# Shaping a nanobody interface on a nuclear transport factor 2 family protein

A phenylalanine on one strand of the target, a nuclear transport factor 2 family protein, offered a binder both an aromatic side chain and a backbone available for hydrogen bonding. The starting nanobody laid its CDR3 loop along this strand, while framework and CDR2 residues met a nearby helix.

Target sequence: MNTTVEQILMHHLIAFGDNNLDEILKDYTPESVIMTPNGTVKGLTEIQGFFEDFFEAIPTGSAFSMQQKIIEGNVAYIAWASKSNSVEIPMGTDTFVFEGDKIQYHTVADYRL

Starting nanobody: QVQLQESGGGLVQPGGSLRLSCAASGFTVRDAWMSWVRQAPGEGREWVSDISPGTGDTFYADSVKGRFTIARDNVKNTLYLLMDSLKSDDTAVYYCARMSINEFFGFGDIYGHWGQGTQVTVSS

Structure prediction before any mutation:
Amino acid sequence: MNTTVEQILMHHLIAFGDNNLDEILKDYTPESVIMTPNGTVKGLTEIQGFFEDFFEAIPTGSAFSMQQKIIEGNVAYIAWASKSNSVEIPMGTDTFVFEGDKIQYHTVADYRL
Amino acid sequence: QVQLQESGGGLVQPGGSLRLSCAASGFTVRDAWMSWVRQAPGEGREWVSDISPGTGDTFYADSVKGRFTIARDNVKNTLYLLMDSLKSDDTAVYYCARMSINEFFGFGDIYGHWGQGTQVTVSS
């Protein structure tokens, strides 16, 4: 066992902050699942679409605030807020469950004004 | 005002050692999640190491584990990166960064405050 959980999380967050979809997708596999209040996103093509939609709402230049980061075993949790010209998200949360070097399960929810 | 200032970079031979320092003002280093992040020419930012607020739990990227040590001096309000067994792949600009907690900052950056960076060059 190594410190892969922290390394994968930090790679993912930095890639997200750079709007670097190619690097984001390296953290997933074809078997990875993102679970949202609106349903399940499975597989790399669908996950790509999820992040493309998210970047449309929170494009380059949007404000971002990390509010919490917790790592327990193979699970990481973050809480955050964001604001763009088109949307304000006073609270978003993600949970990541890692398997090996990859995100196996990813839950996400946000509240938009 | 929050300020971070890195120092201690330089030119070193493979196998050599360096100690980077990050002097902090405007906040207490012990109270923040602090990181070292590096960027080599033509590459994206690469996370190197974290130290947690309070307890000071330390975390390392696989590429530096066993060779680098993050530490802080709460009296001097300074973060350190002790680098041993340096390799050419360690050549980069090294940044000290404070993770944003409960604050709004510029676009997409999980780090709300950065230093200006210090160059580390490992060459024979």

All structures and effects described here were computed, and none was confirmed by experiment. Each step altered the template, meaning the best design so far, and was judged against it. Residues are numbered sequentially along each chain and belong to the nanobody unless assigned to the target.

## Step 1: p.Phe105Tyr/p.Gly106Asp

The CDR3 pair p.Phe105Tyr/p.Gly106Asp was predicted to improve binding, and both substitutions entered the template. Tyr105 kept the main-chain hydrogen bond to target Phe64, while Asp106, like the glycine before it, only grazed the region around target Ser62. These contacts did not explain the gain, and neither substitution could be credited alone.

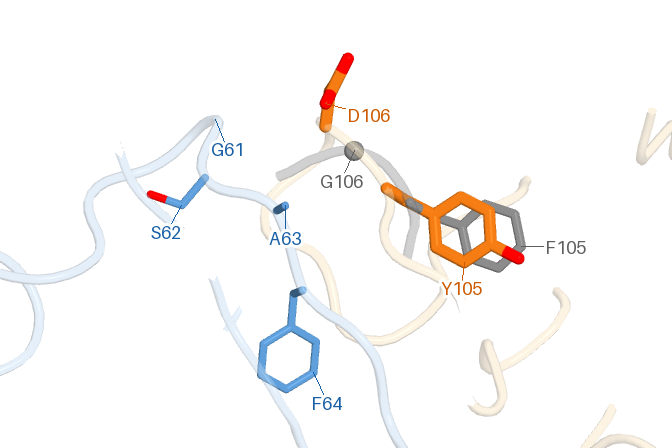
The p.Phe105Tyr/p.Gly106Asp pair beside target Gly61 to Phe64, with old side chains in gray, new ones in orange and target residues in blue. Dashes in these pictures mark polar contacts in a single prediction; some don't hold up in repeat predictions, and the text doesn't count them.

## Step 2: p.Met99Tyr

The predicted effect of p.Met99Tyr was negative, so methionine stayed. Early in CDR3, Met99 had rested against target Met10, Met66 and Lys69. Tyrosine added a hydrogen bond to that lysine but lost target Met66, suggesting that a flexible, nonpolar chain suited this methionine-rich patch better than a rigid ring.

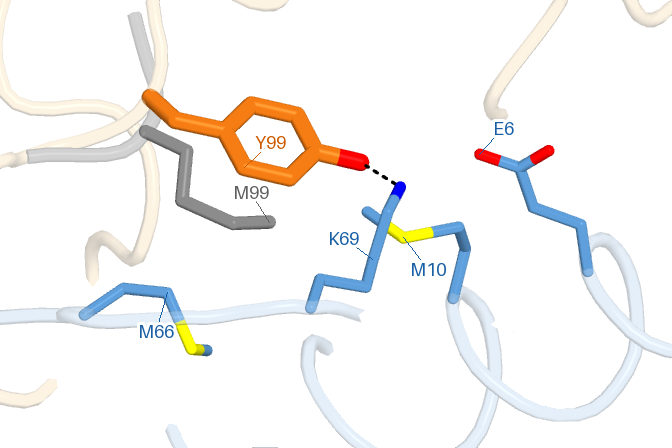
The p.Met99Tyr substitution with target Glu6, Met10, Met66 and Lys69.

## Step 3: p.Ser100Asp/p.Tyr105Met

Together, p.Ser100Asp/p.Tyr105Met were predicted to impair binding and were dropped. Ser100 and Tyr105 had formed backbone hydrogen bonds with target Met66 and Phe64, respectively. Both bonds disappeared, and the new residues hardly reached the target. CDR3 may have loosened from the strand, although either substitution could have been responsible.

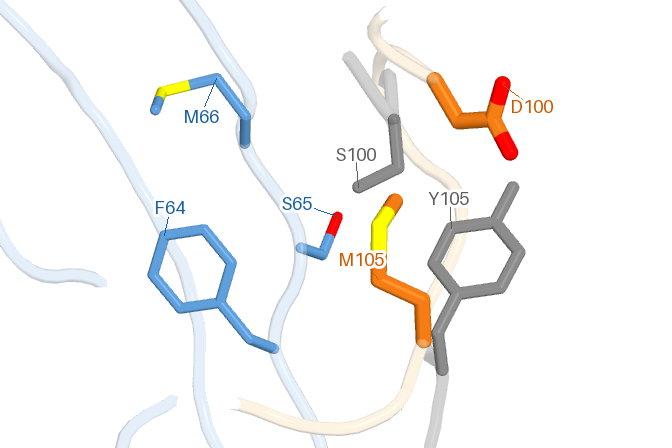
The p.Ser100Asp/p.Tyr105Met pair along target Phe64, Ser65 and Met66.

## Step 4: p.Asn102His

With p.Asn102His, the predicted effect was roughly neutral, and the template stood. This CDR3 position exchanged a backbone hydrogen bond to target Ser65 for packing against target Gln67, while Phe107 gained contact with target Phe55. The gains and the loss plausibly cancelled.

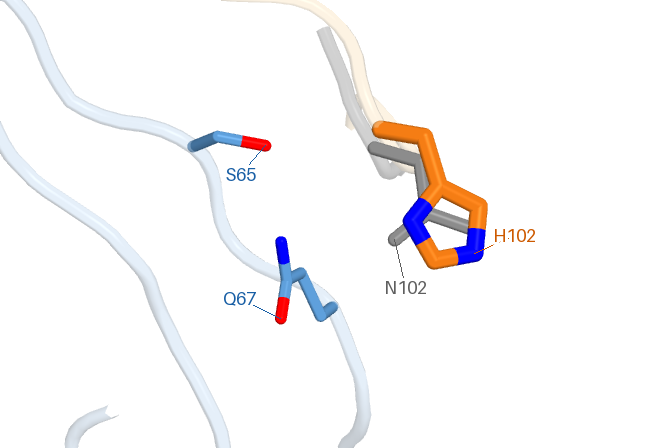
The p.Asn102His substitution near target Ser65 and Gln67.

## Step 5: p.Met99Arg

The substitution p.Met99Arg was predicted to impair binding severely and was discarded. Methionine had touched target Met10, Met66 and Lys69, but the arginine variant could not be placed reliably. One possible cause was the cost of bringing a positive charge close to nonpolar side chains and a lysine.

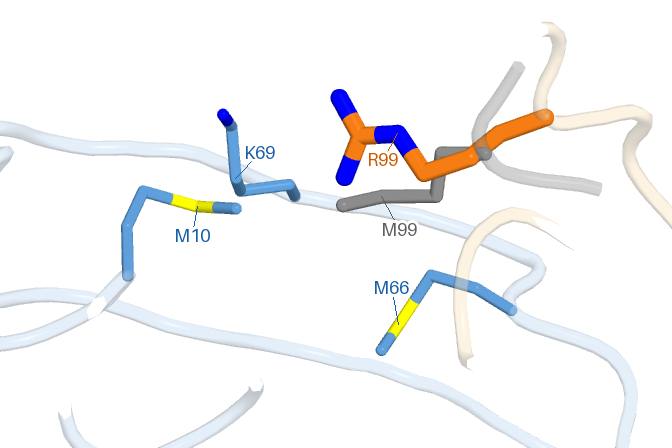
The site of p.Met99Arg with target Met10, Met66 and Lys69.

## Step 6: p.Phe104Trp

For p.Phe104Trp, the predicted effect was strongly positive, and tryptophan joined the template. In the middle of CDR3, both rings lay across the same target strand segments, Ala63 to Ser65 and Ala81 to Lys83. The larger indole probably covered this surface of mostly small side chains more fully. Elsewhere, Phe107 gained target Phe55 and Ile110 gained target Gly17, while framework Arg45 lost target Ile14.

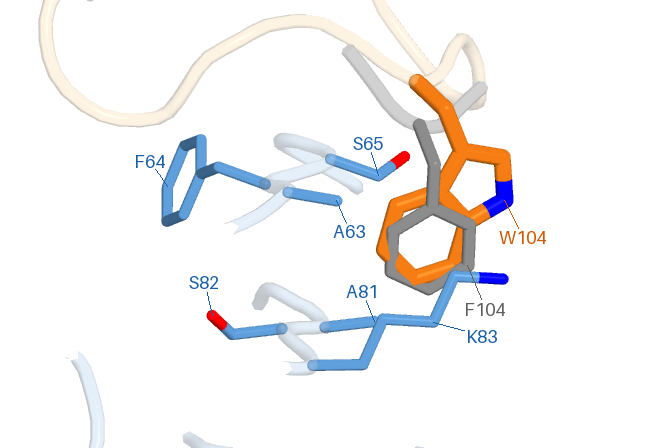
The p.Phe104Trp substitution with target Ala63 to Ser65 and Ala81 to Lys83.

## Step 7: p.Glu103Ser/p.Tyr111Val

A large negative effect was predicted for the CDR3 pair p.Glu103Ser/p.Tyr111Val, which was not kept. Ser103 preserved the backbone hydrogen bond to target Ser65. Tyr111 had leaned on target Met10, whereas the shorter valine merely brushed target Leu13 and Ile14. Lost helix packing may have contributed, but the pair did not isolate it.

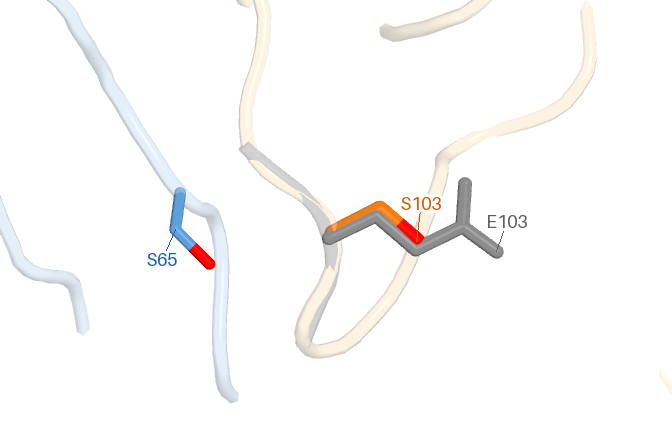
The p.Glu103Ser substitution beside target Ser65.

## Step 8: p.Glu103Ser

On its own, p.Glu103Ser was also predicted to impair binding greatly, so the previous loss need not have come from valine. The backbone bond to target Ser65 again survived, but Ile101, Tyr105 and Phe107 lost their packing against target Met66, Phe64 and Phe55, respectively. Glutamate, which was retained, may have supported the shape of the loop.

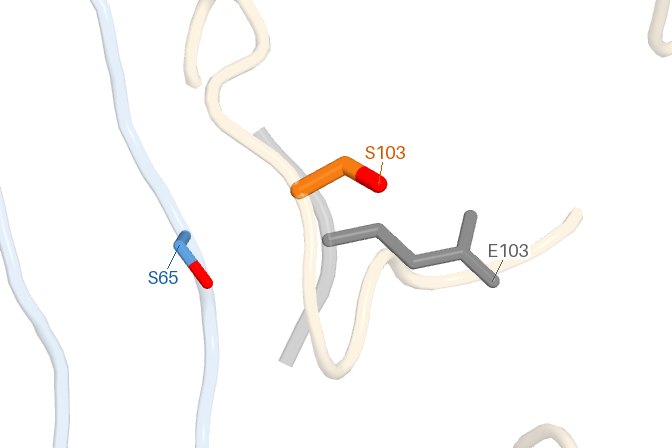
A close view of p.Glu103Ser and target Ser65.

## Step 9: p.Ile110Leu

The predicted effect of p.Ile110Leu was strongly negative, and isoleucine remained. Late in CDR3, Ile110 had fitted against Leu13, Ile14 and Gly17 of the target helix. Leucine missed the glycine, and Phe107 lost target Phe55. Because the two side chains are isomers, the likely issue was shape: branching near the backbone seemed to suit the hollow that glycine leaves on a helix.

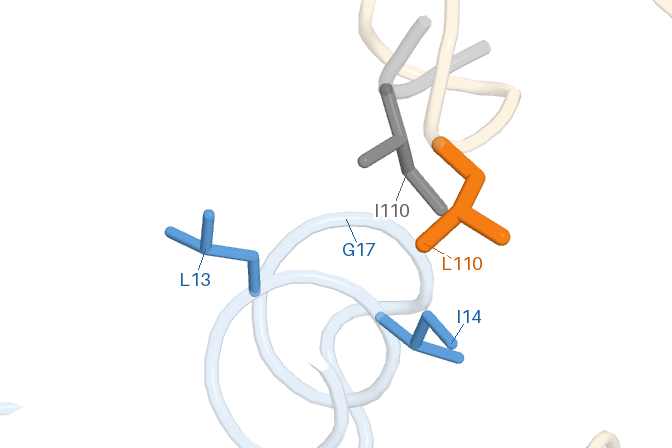
The p.Ile110Leu substitution with target Leu13, Ile14 and Gly17.

## Step 10: p.Glu103Ser/p.Phe107Val

Combining p.Glu103Ser/p.Phe107Val was predicted to impair binding sharply, leaving the template unchanged. Both positions kept their backbone hydrogen bonds. Val107 still met target Phe16 and Phe64 but no longer packed against target Phe55 or Ser62. Since Ser103 alone had been very costly, the result said little about valine.

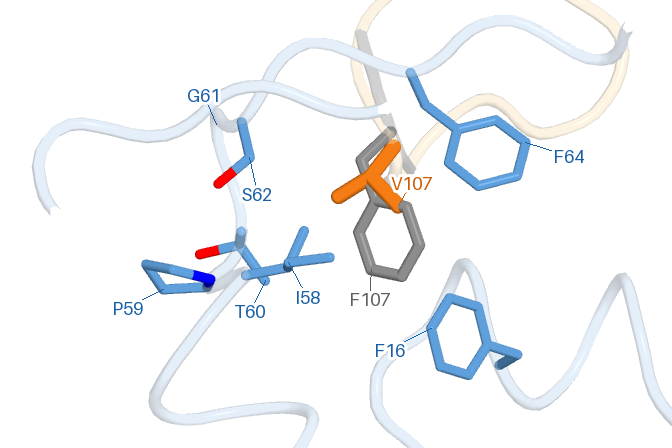
The p.Phe107Val substitution among target Phe16, Ile58 to Ser62, and Phe64.

## Step 11: p.Phe107Ile

The CDR3 substitution p.Phe107Ile was predicted to improve binding and was carried forward. Isoleucine gave up target Phe55 but kept the packing against target Phe16, Ser62 and Phe64, along with the main-chain bond to that serine. No new contact accounted for the gain. A compact, branched side chain may simply have sat more comfortably against the target's rings.

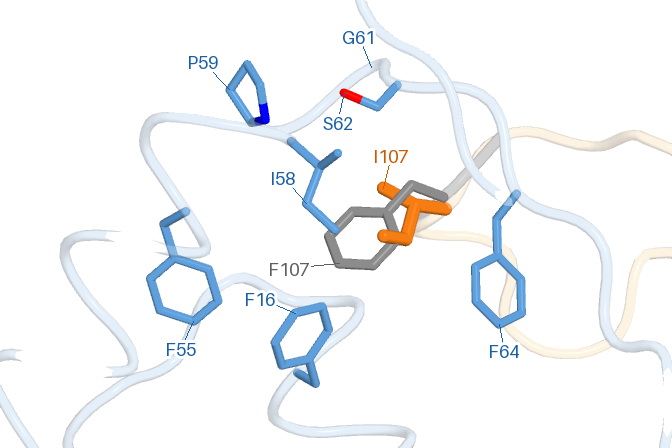
The p.Phe107Ile substitution with target residues including Phe16, Phe55, Ser62 and Phe64.

## Step 12: p.Ser100Arg/p.Asp106Ile

The pair p.Ser100Arg/p.Asp106Ile had a strongly negative predicted effect and was set aside. Locally, little changed: position 100 still skimmed target Met66, and position 106 still lay against target Gly61. Ile110, however, lost target Ile14 and Gly17, while Phe59, Met99 and Tyr105 gained contacts. Added bulk or a more positive charge may have shifted the loop, with the share of each substitution unknown.

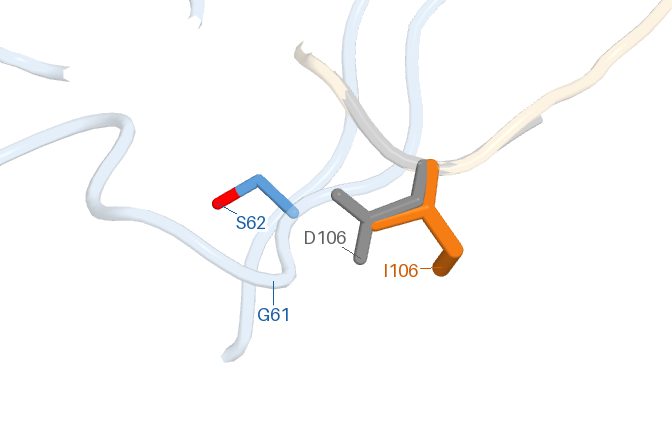
The p.Asp106Ile substitution next to target Gly61 and Ser62.

## Step 13: p.Ile110Leu

Repeated on the template carrying Ile107, p.Ile110Leu was again predicted to impair binding severely and was rejected. Leucine once more held target Leu13 and Ile14 but lost target Gly17. New contacts from Tyr105 to target Ser65 and the backbone of target Met66 did not compensate, strengthening the inference that shape mattered at position 110.

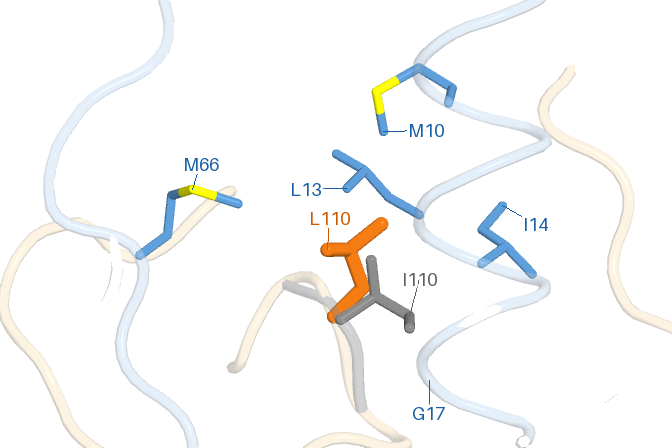
The p.Ile110Leu substitution amid target Met10, Leu13, Ile14, Gly17 and Met66.

## Step 14: p.Tyr105Ile/p.Asp106Thr

After p.Tyr105Ile/p.Asp106Thr, predicted binding was essentially unchanged, and the existing template was kept. Ile105 reproduced both the backbone bond and the packing with target Phe64, and Thr106 stayed against target Gly61. Neither the ring nor the negative charge appeared essential in this combination.

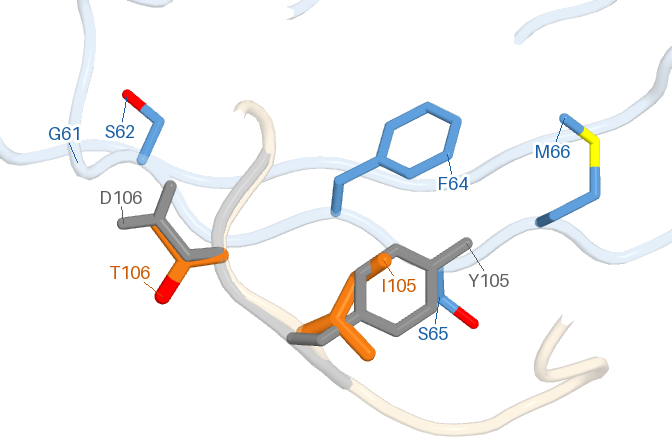
The p.Tyr105Ile/p.Asp106Thr pair with target Gly61, Ser62 and Phe64 to Met66.

## Step 15: p.Ser100Thr/p.Ile107Ala

For p.Ser100Thr/p.Ile107Ala, the predicted effect was large and negative, so neither was adopted. Thr100, like serine, scarcely reached target Met66. Ala107 kept the backbone bond to target Ser62 but lost the packing against target Phe16, Ser62 and Phe64. Removing this largely hydrophobic contact was a plausible cause, although a contribution from threonine could not be excluded.

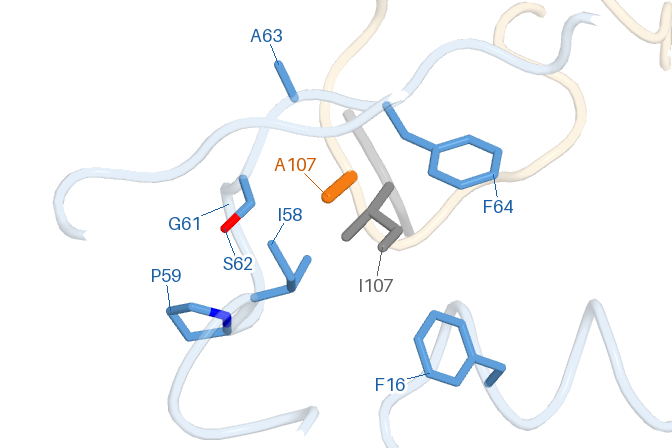
The p.Ile107Ala substitution with target residues including Phe16, Ser62 and Phe64.

## Step 16: p.Tyr105Met/p.Ile110Lys

The combination p.Tyr105Met/p.Ile110Lys was predicted to impair binding greatly and was discarded. Tyr105 had paired with target Phe64 and Ile110 had covered the target helix, but the variant gave no dependable model of the complex. A charged lysine would probably suit that nonpolar patch poorly. Met105 had also appeared in an unfavorable pair, however, so the cause remained unresolved.

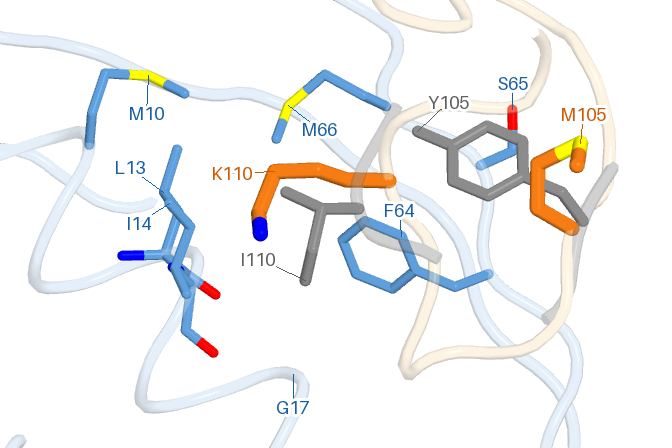
The sites of p.Tyr105Met/p.Ile110Lys with target Met10, Leu13, Ile14, Gly17 and Phe64 to Met66.

## Step 17: p.Phe59Ile

In CDR2, p.Phe59Ile produced a strongly negative predicted effect, and phenylalanine stayed. Both side chains touched target Glu6, while elsewhere Arg45 gained target Ile14 and Ile110 lost target Gly17. The local contacts did not explain so large a loss, though the flat ring may have helped set the nanobody's angle against the helix.

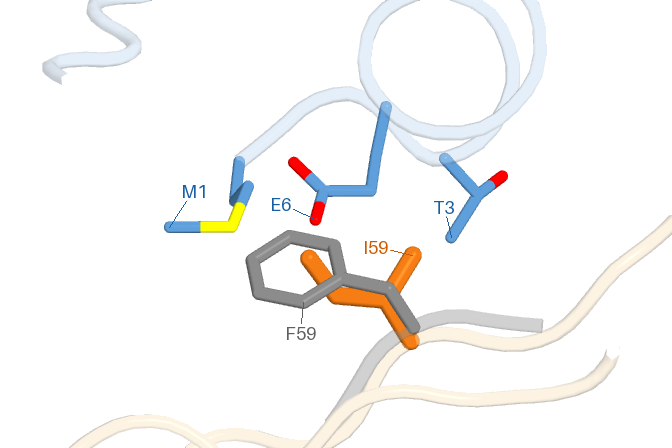
The p.Phe59Ile substitution near target Met1, Thr3 and Glu6.

## The resulting design: p.Phe104Trp/p.Phe105Tyr/p.Gly106Asp/p.Phe107Ile

The best design was the template formed in step 11, which also carried the substitutions of steps 1 and 6. It was predicted to bind far better than the starting nanobody, and its interface was modelled with confidence.

Final nanobody: QVQLQESGGGLVQPGGSLRLSCAASGFTVRDAWMSWVRQAPGEGREWVSDISPGTGDTFYADSVKGRFTIARDNVKNTLYLLMDSLKSDDTAVYYCARMSINEWYDIGDIYGHWGQGTQVTVSS

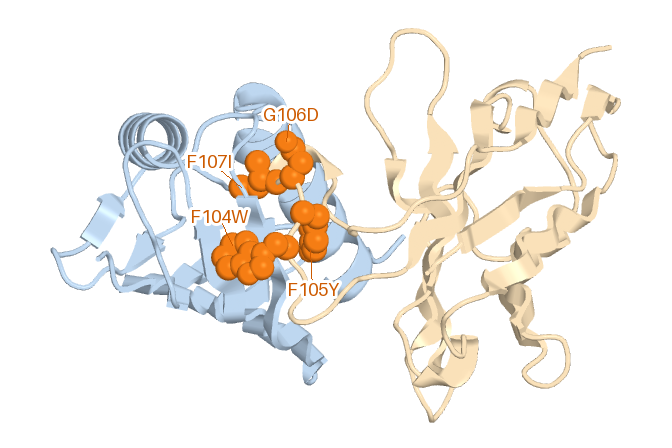
The whole final complex, with the target in pale blue, the nanobody in pale orange and side chains that differ from the start as orange spheres.

## What the target wanted from a binder

The predictions favored a CDR3 whose backbone paired with the target, joining Asn102, Tyr105 and Ile107 to target Met66, Phe64 and Ser62. On that frame they preferred a broad tryptophan at 104 across the strands, isoleucine at 107 against target Phe16 and Phe64, and isoleucine at 110 over target Leu13, Ile14 and Gly17. Methionine at 99, glutamate at 103 and phenylalanine at 59 outperformed their tested replacements, whereas position 102 and the 105/106 pair allowed some variation.

Around this core, Trp47 and Tyr111 covered target Met10, and Arg45 and Asp50 formed salt bridges with target Asp18 and Lys69, respectively, though none was varied alone.

The predictions argued against tyrosine or arginine at 99, serine at 103, leucine at 110 and isoleucine at 59. Less directly, paired substitutions cautioned against alanine at 107, lysine at 110, charged residues at 100 and changes that disrupted the backbone pairing.